# Side-chain swaps in a nanobody against endoribonuclease L-PSP

The target is endoribonuclease L-PSP from Alphaproteobacteria.

Target sequence: MSLPERFGIIATEQLSISLGTAHRGFVSVCTVPSDTSAGIEGQVAQVLATLDGLLAEAGTGKSRLLTATIWLRRMADYPGMVAAWNRWVDPANPPALTCCRADMARPDILVEIKLTAAR

Starting nanobody, numbered sequentially along its chain: QVQLQESGGGLVQPGGSLRLSCAASGGTVSFVSSSWVRQAPGEGREWVSSIRDSDGATFYADSVKGRFTIARDNVKNTLYLLMDSLKSDDTAVYYCAKLGASSIYGGYSHWGQGTQVTVSS

Modelled complex:
């Protein structure tokens, strides 16, 4: 039985995670923005650029998305998130989307995005 | 505090070549991956290429595959992007971005200020 592939491994004394994983045709990638000085559109753009790199490392891309889960710190940012998302998404291959309000690990993190994709 | 500084951008004709550099200075931080990301006017950021720090594996967006080469020089602590066969669609500000090995902030932990590449006939 093969082990899942892992990408973007972050390991500290407090936390061990992979920003991306792949197994048997399924890829999952997830992150938050690192530069939180930007507003919602900038934070979404940072996250999506990072996730593009992780998808490519896994051998897939945004034309093969299955699901997208977007957590927003405040729903007032929904229109800005949509604007940034629509500039990025492959309009011929949109994923199944969930968008919900959630508290983030820090108050200046406005968004977290998890994507799943076929490979 | 690691700082990233891009250089090597400029104006070039279609079909031309440029080499971008990203120098890292100001500390010691372990990185997991090093990447180039670009942003054209009026557009979002587009991932271009990455090199995985652990084994040197390279990855490219389909739009640049076969034309761009990512490389690094660990002695000079410098990341490169060799761009050949440039097209007008490659016009953008190019950013160096690095994912930290111990980052708890997620995403690319360090970004440069960007260097402008303009491809025009």
């Amino acid at each position: 039985m093969s082990l899942p592939e892992r990408f973007g491994i972050i390991a500290t004394e407090q936390l061990s995670i992979s920003l991306g994983t792949a197994h048997r045709g399924f890829v999952s990638v997830c992150t938050v923005p690192s530069d939180t000085s930007a507003g919602i559109e900038g934070q979404v753009a940072q996250v999506l650029a990072t996730l593009d790199g992780l998808l490519a490392e896994a051998g897939t891309g945004k034309s093969r998305l299955l699901t997208a889960t977007i957590w927003l710190r405040r729903m007032a940012d929904y229109p800005g998130m949509v604007a940034a998302w629509n500039r990025w998404v492959d309009p011929a291959n949109p994923p199944a989307l969930t968008c919900c309000r959630a508290d983030m690990a820090r108050p200046d993190i406005l968004v977290e995005i998890k994507l799943t994709a076929a490979r | 505090q690691v700082q990233l500084q891009e250089s090597g951008g400029g104006l070039v004709q279609p079909g031309g070549s440029l080499r971008l550099s990203c120098a890292a200075s100001g500390g010691t931080v372990s990185f997991v991956s090093s990447s180039w990301v670009r942003q054209a006017p009026g557009e979002g950021r587009e991932w271009v290429s990455s090199i995985r720090d652990s084994d040197g594996a390279t990855f490219y967006a389909d739009s640049v595959k076969g034309r761009f080469t990512i490389a690094r020089d660990n002695v000079k602590n410098t990341l490169y992007l060799l761009m050949d066969s440039l097209k007008s669609d490659d016009t953008a500000v190019y950013y160096c971005a690095k994912l930290g090995a111990s980052s708890i902030y997620g995403g690319y932990s360090h970004w440069g200020q960007g260097t402008q590449v303009t491809v025009s006939s």

All structures and outcomes here come from computed predictions of the interface, not from measurements.

## 1. L99I, I104G and G106Y

What do the CDR3 swaps L99I, I104G and G106Y do to the starting binder?

Prediction: The variant ranks higher and becomes the working design. Y106 lies against target I17, L19, T31 and V32, where glycine offered little contact. I99 still meets target L19, while G104 loosens contact with target T12. Binder S102 and W111 gain hydrogen bonds to the target's A11 backbone and S34, respectively. Covering a hydrophobic patch with tyrosine may help, but no swap is tested alone.

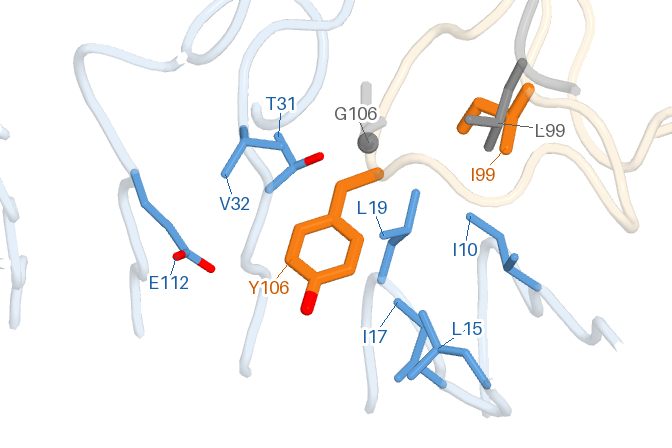
G106Y and L99I near target I17, L19, T31 and V32, with old side chains gray, new ones orange and target residues blue. These views use one predicted model apiece and draw its polar contacts as dashes; the description keeps to bonds found in a majority of the models.

## 2. I99N, S102V and Y108S

How does the working design respond to I99N, S102V and Y108S in CDR3?

Prediction: It falls far behind, and the binder cannot be placed reliably. Previously, I99 rested against target L19, Y108 met target T50, and S102 hydrogen-bonded to target A11. Losing nonpolar surface or the serine hydroxyl could each contribute.

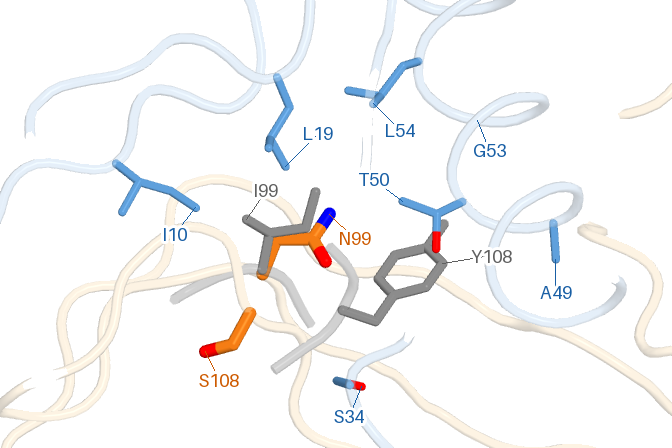
Y108S and I99N, overlaid on the earlier pose, near target L19, S34 and T50.

## 3. G100S and Y108P

Where does a variant with G100S and Y108P in CDR3 rank?

Prediction: It comes out ahead, and both swaps are kept. Y108 lay against target T50, whereas P108 meets target I10 and L19. The backbone hydrogen bond to target S34 passes from binder position 108 to S109, and binder S102 loses its bond to target A11. S100, like glycine, only grazes target I10. Proline's rigid, nonpolar ring plausibly suits its hydrophobic neighbours, though the serine may also contribute.

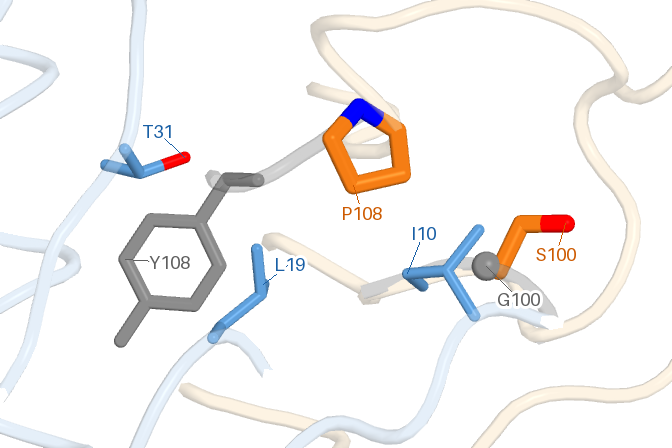
Y108P and G100S near target I10, L19 and T31, with the old binder overlaid on the new pose.

## 4. R52L and Y105H

What follows from pairing R52L in CDR2 with Y105H in CDR3?

Prediction: The pair is expected to reduce affinity sharply, and no dependable complex emerges. R52 formed a salt bridge with target E57, which uncharged leucine cannot make. Y105 had no consistent partner in the working design, so the arginine is the likelier loss.

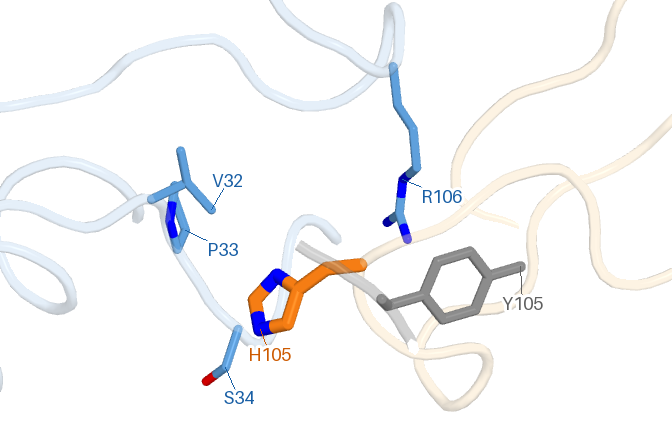
Y105H near target V32, P33, S34 and R106.

## 5. P108Q

What happens when P108Q alone puts glutamine into CDR3?

Prediction: The variant ranks far lower, with its placement uncertain. Proline sat against target I10 and L19. A flexible, polar side chain probably suits these hydrophobic residues poorly, and it also removes proline's constraint on the loop.

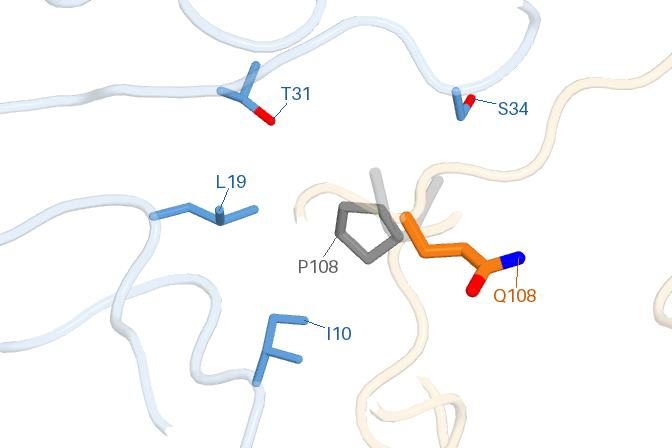
P108Q beside target I10, L19, T31 and S34.

## 6. I99L, G104L and Y106G

How does CDR3 fare when I99L and Y106G restore two starting residues alongside G104L?

Prediction: This combination comes out far behind. Y106's contact with target A105 disappears, as do those of binder V32 with target G8 and binder V37 with target A49. Binder S109 also loses its bond to target S34. L104 only brushes the surface, and new contacts, including L99 with target G8 and binder P108 with target T50, do not compensate. Such scattered changes suggest that the whole binder shifts.

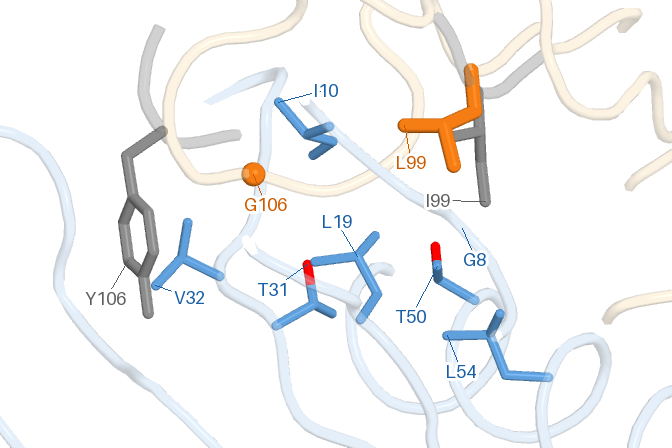
Y106G and I99L near target G8, L19, T31 and V32.

## 7. S109L

What is the effect of a larger, nonpolar side chain in CDR3, through S109L?

Prediction: A large drop in affinity is expected. Leucine keeps the backbone hydrogen bond to target S34 and adds contact with target T50, while binder Y106 reaches target I109. These contacts do not explain the drop.

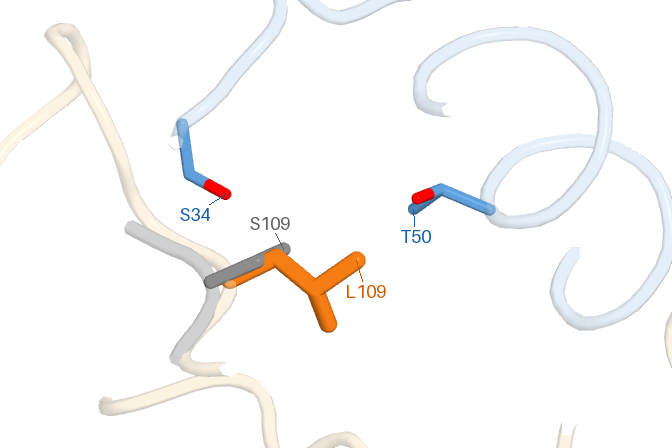
S109L beside target S34 and T50.

## 8. V32W, F59R and Y106F

What comes of changing all three binder loops, with V32W in CDR1, F59R in CDR2 and Y106F in CDR3?

Prediction: The variant ranks much lower and has no trustworthy binding position. Binder V32 had touched target G8, F59 had covered target A56 and E57, and Y106 had met target A105. Tryptophan may crowd its site, or arginine may replace an aromatic face poorly, but the effects cannot be separated.

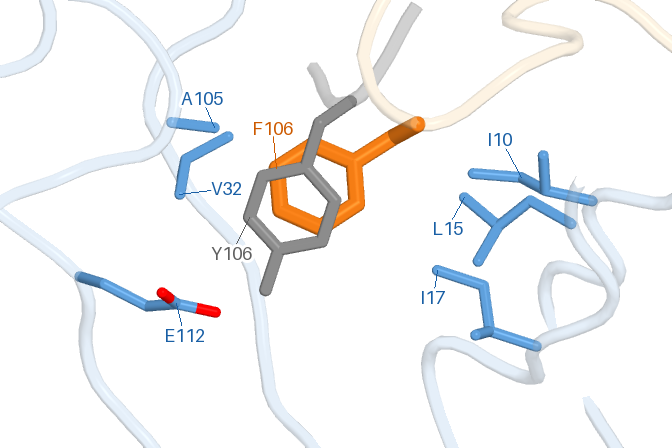
Y106F among target L15, I17, V32, A105 and E112.

## 9. A101T, G104R and Y106F

How does Y106F fare when joined by A101T and G104R in CDR3?

Prediction: Together they rank lower. T101 loses the backbone-to-backbone hydrogen bond that alanine made with target A11, and R104 finds no lasting partner. F106 keeps target A105 and adds target L15, while binder S109 gains a hydrogen bond to target T50. The lost backbone pairing is one possible cause.

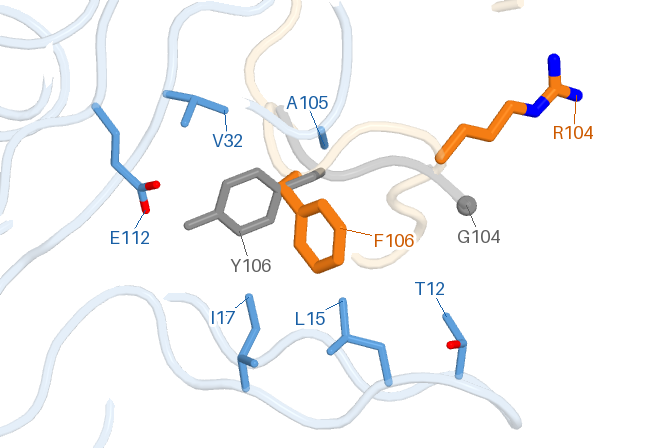
Y106F and G104R near target T12, L15 and A105.

## 10. S102D

What does a negative charge in CDR3, introduced by S102D, do?

Prediction: The swap is expected to enhance affinity, and it joins the working design. Serine lightly touched target T12, and aspartate skims target A11 and T12. No new hydrogen bond or salt bridge appears, so the contacts leave the gain unexplained.

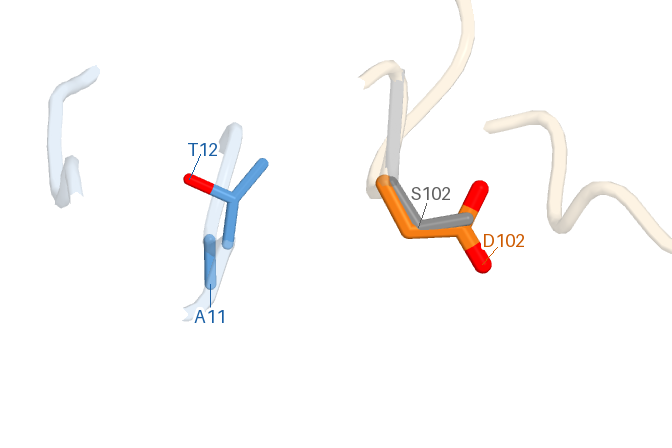
S102D beside target A11 and T12.

## 11. R52N

How does the binder rank with R52N, which keeps this CDR2 position polar?

Prediction: It ranks far lower, and its position on the target becomes unclear. Arginine both leaned against target E57 and paired with its charge. Asparagine is shorter and neutral, so polarity alone seems insufficient.

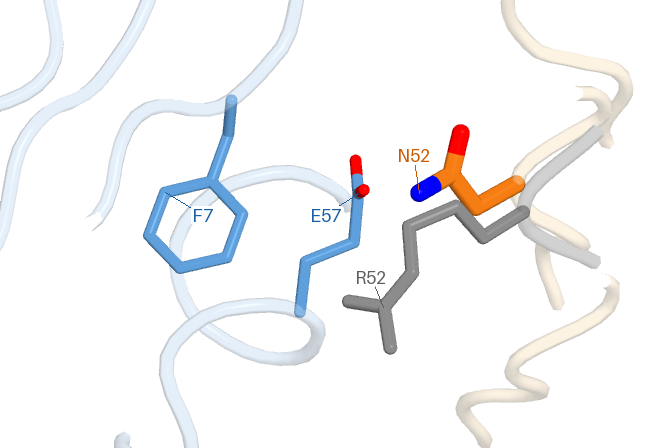
R52N near target F7 and E57.

## 12. S103G

What results from removing a CDR3 side chain with S103G?

Prediction: The variant comes out behind. A faint contact with target T12 gives way to a faint one with target I10, which explains little. Glycine might make the loop too flexible.

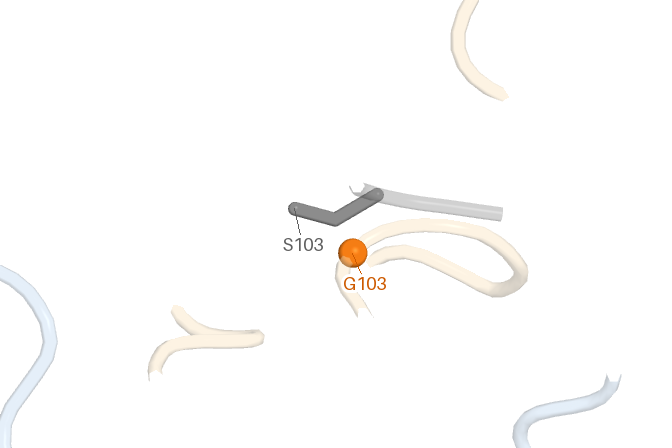
S103G, with no target residue near enough to be drawn.

## 13. R52K

What if R52K exchanges one positive side chain for another in CDR2?

Prediction: Expected affinity falls steeply. Lysine makes only glancing contact with target F7 and E57, and the salt bridge is gone. The site appears to need arginine's reach or its flat, hydrogen-bonding guanidinium group as well as its charge.

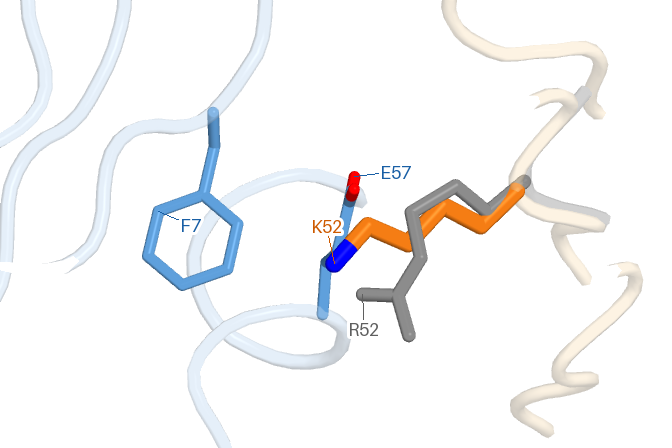
R52K near target F7 and E57.

## 14. R52M

How does a long, uncharged side chain compare at that site, in R52M?

Prediction: It comes out far behind, with no reliable arrangement of the complex. Methionine can mimic arginine's nonpolar stem but cannot form a salt bridge with target E57, which again points to the importance of arginine's tip.

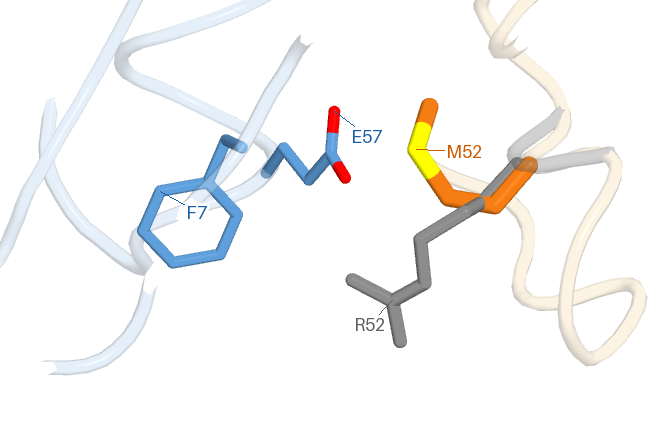
R52M, overlaid on the earlier pose, near target F7 and E57.

## 15. S50A and A101T

What do S50A in CDR2 and A101T in CDR3 do together?

Prediction: They are expected to reduce affinity greatly. Binder position 50 loses its light touch on target G53, and T101 again lacks the backbone hydrogen bond to target A11. Threonine's branching may disturb that pairing, although neither this variant nor variant 9 isolates it.

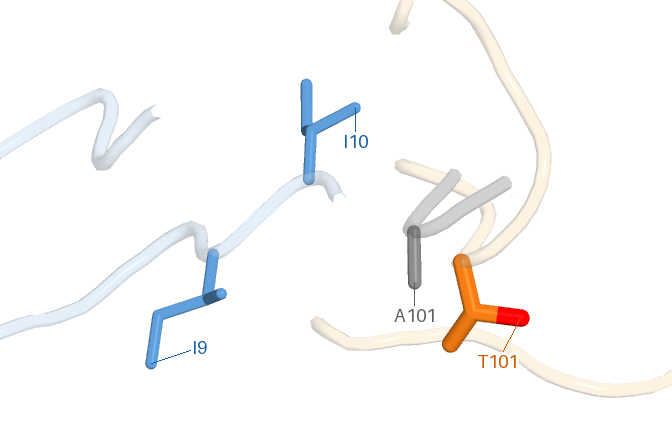
A101T beside target I9 and I10.

## 16. S100D and D102E

Where do the acidic CDR3 swaps S100D and D102E leave the binder?

Prediction: It ranks about level, so the working design keeps S100 and D102. D100 grazes target I10 as serine did, and E102 stays in marginal contact with target T12. Such loose contact may be why both swaps are tolerated.

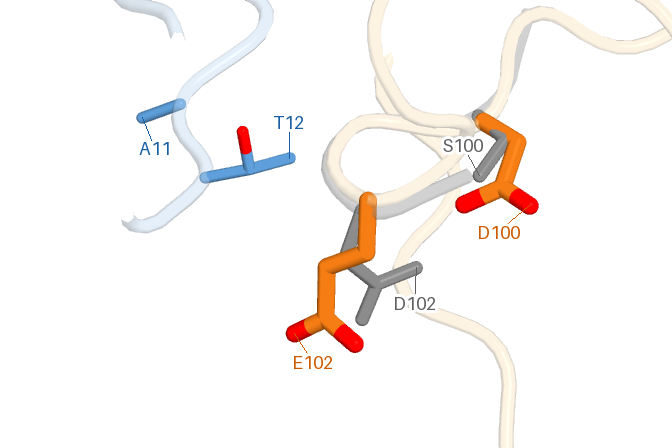
D102E and S100D near target A11 and T12.

## 17. F59W, S100T and G107L

What happens with larger residues from F59W in CDR2 and S100T and G107L in CDR3?

Prediction: The variant ranks far lower and cannot be positioned with confidence. F59 had rested on target A56 and E57, S100 had brushed target I10, and G107's backbone had hydrogen-bonded to target S34. Leucine may not fit where glycine did, though either other swap could matter.

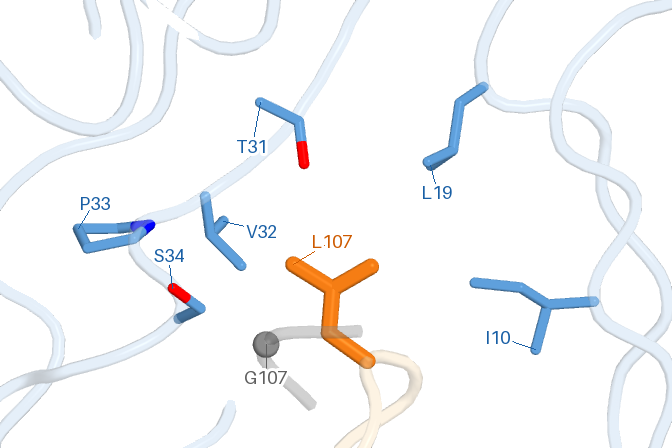
G107L among target I10, L19, T31, V32 and S34.

## 18. V32A and R52T

How do smaller binder residues fare, with V32A in CDR1 and R52T in CDR2?

Prediction: They come out far behind, leaving the binding geometry unresolved. Alanine offers less surface where valine met target G8, and threonine cannot form the salt bridge to target E57. Given the single swaps of R52, losing arginine could be enough.

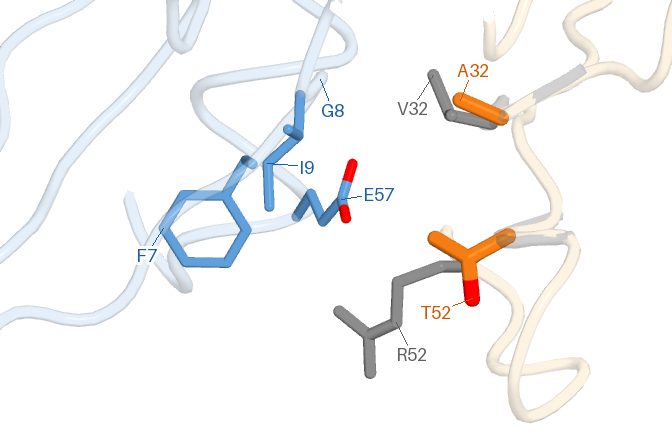
R52T and V32A, overlaid on the earlier pose, near target F7, G8, I9 and E57.

## 19. S100F and G107Y

What is the effect of adding aromatic rings to CDR3 through S100F and G107Y?

Prediction: Affinity is expected to be much weaker, and no convincing complex forms in the model. S100 sat lightly against target I10, while G107 bonded through its backbone to target S34. Either ring could crowd the interface or reshape the loop.

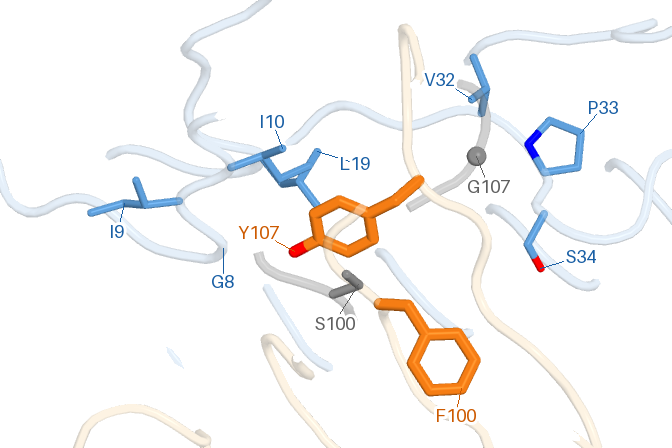
G107Y and S100F near target I10, L19, V32 and S34.

## What the predictions favor

The best design is variant 10, which carries L99I, G100S, S102D, I104G, G106Y and Y108P and ranks far above the start.

Final sequence: QVQLQESGGGLVQPGGSLRLSCAASGGTVSFVSSSWVRQAPGEGREWVSSIRDSDGATFYADSVKGRFTIARDNVKNTLYLLMDSLKSDDTAVYYCAKISADSGYYGPSHWGQGTQVTVSS

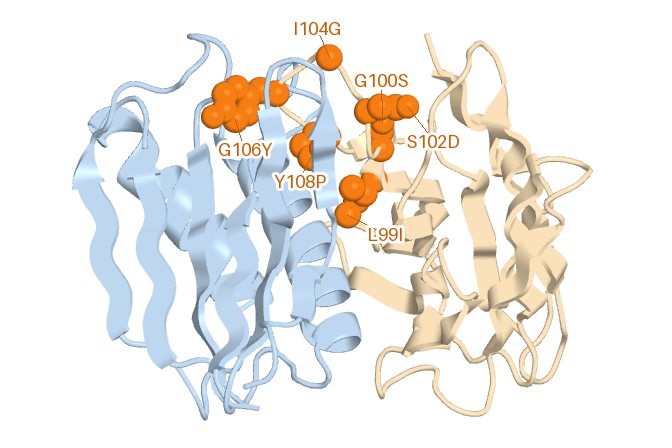
The final complex, with the target pale blue, the binder pale orange and side chains that differ from the start as orange spheres.

The clearest preference is for arginine at binder position 52, paired with target E57. Asparagine, methionine and even lysine each rank far lower. Nearby, aromatic binder residues cover a target helix: W47 meets target D52, G53 and A56, and F59 meets target A56 and E57. Binder V32, V37, R45 and W111 touch target G8, A49, A45 and Q46, respectively. None of these supporting residues is tested alone.

In CDR3, the predictions favor nonpolar surface facing hydrophobic target residues: I99 against target L19, P108 against target I10 and L19, and Y106 against target A105 and I109. Backbone hydrogen bonds link binder A101 to target A11, binder Y106 to target R106, and binder G107 and S109 to target S34. Aspartate is favored over serine at binder position 102, for no evident contact reason.

The predictions argue against replacing R52, and against P108Q, S109L and S103G. They also suggest keeping binder positions 101 and 107 small and avoiding a bulky ring at 100, though that evidence comes only from combined swaps.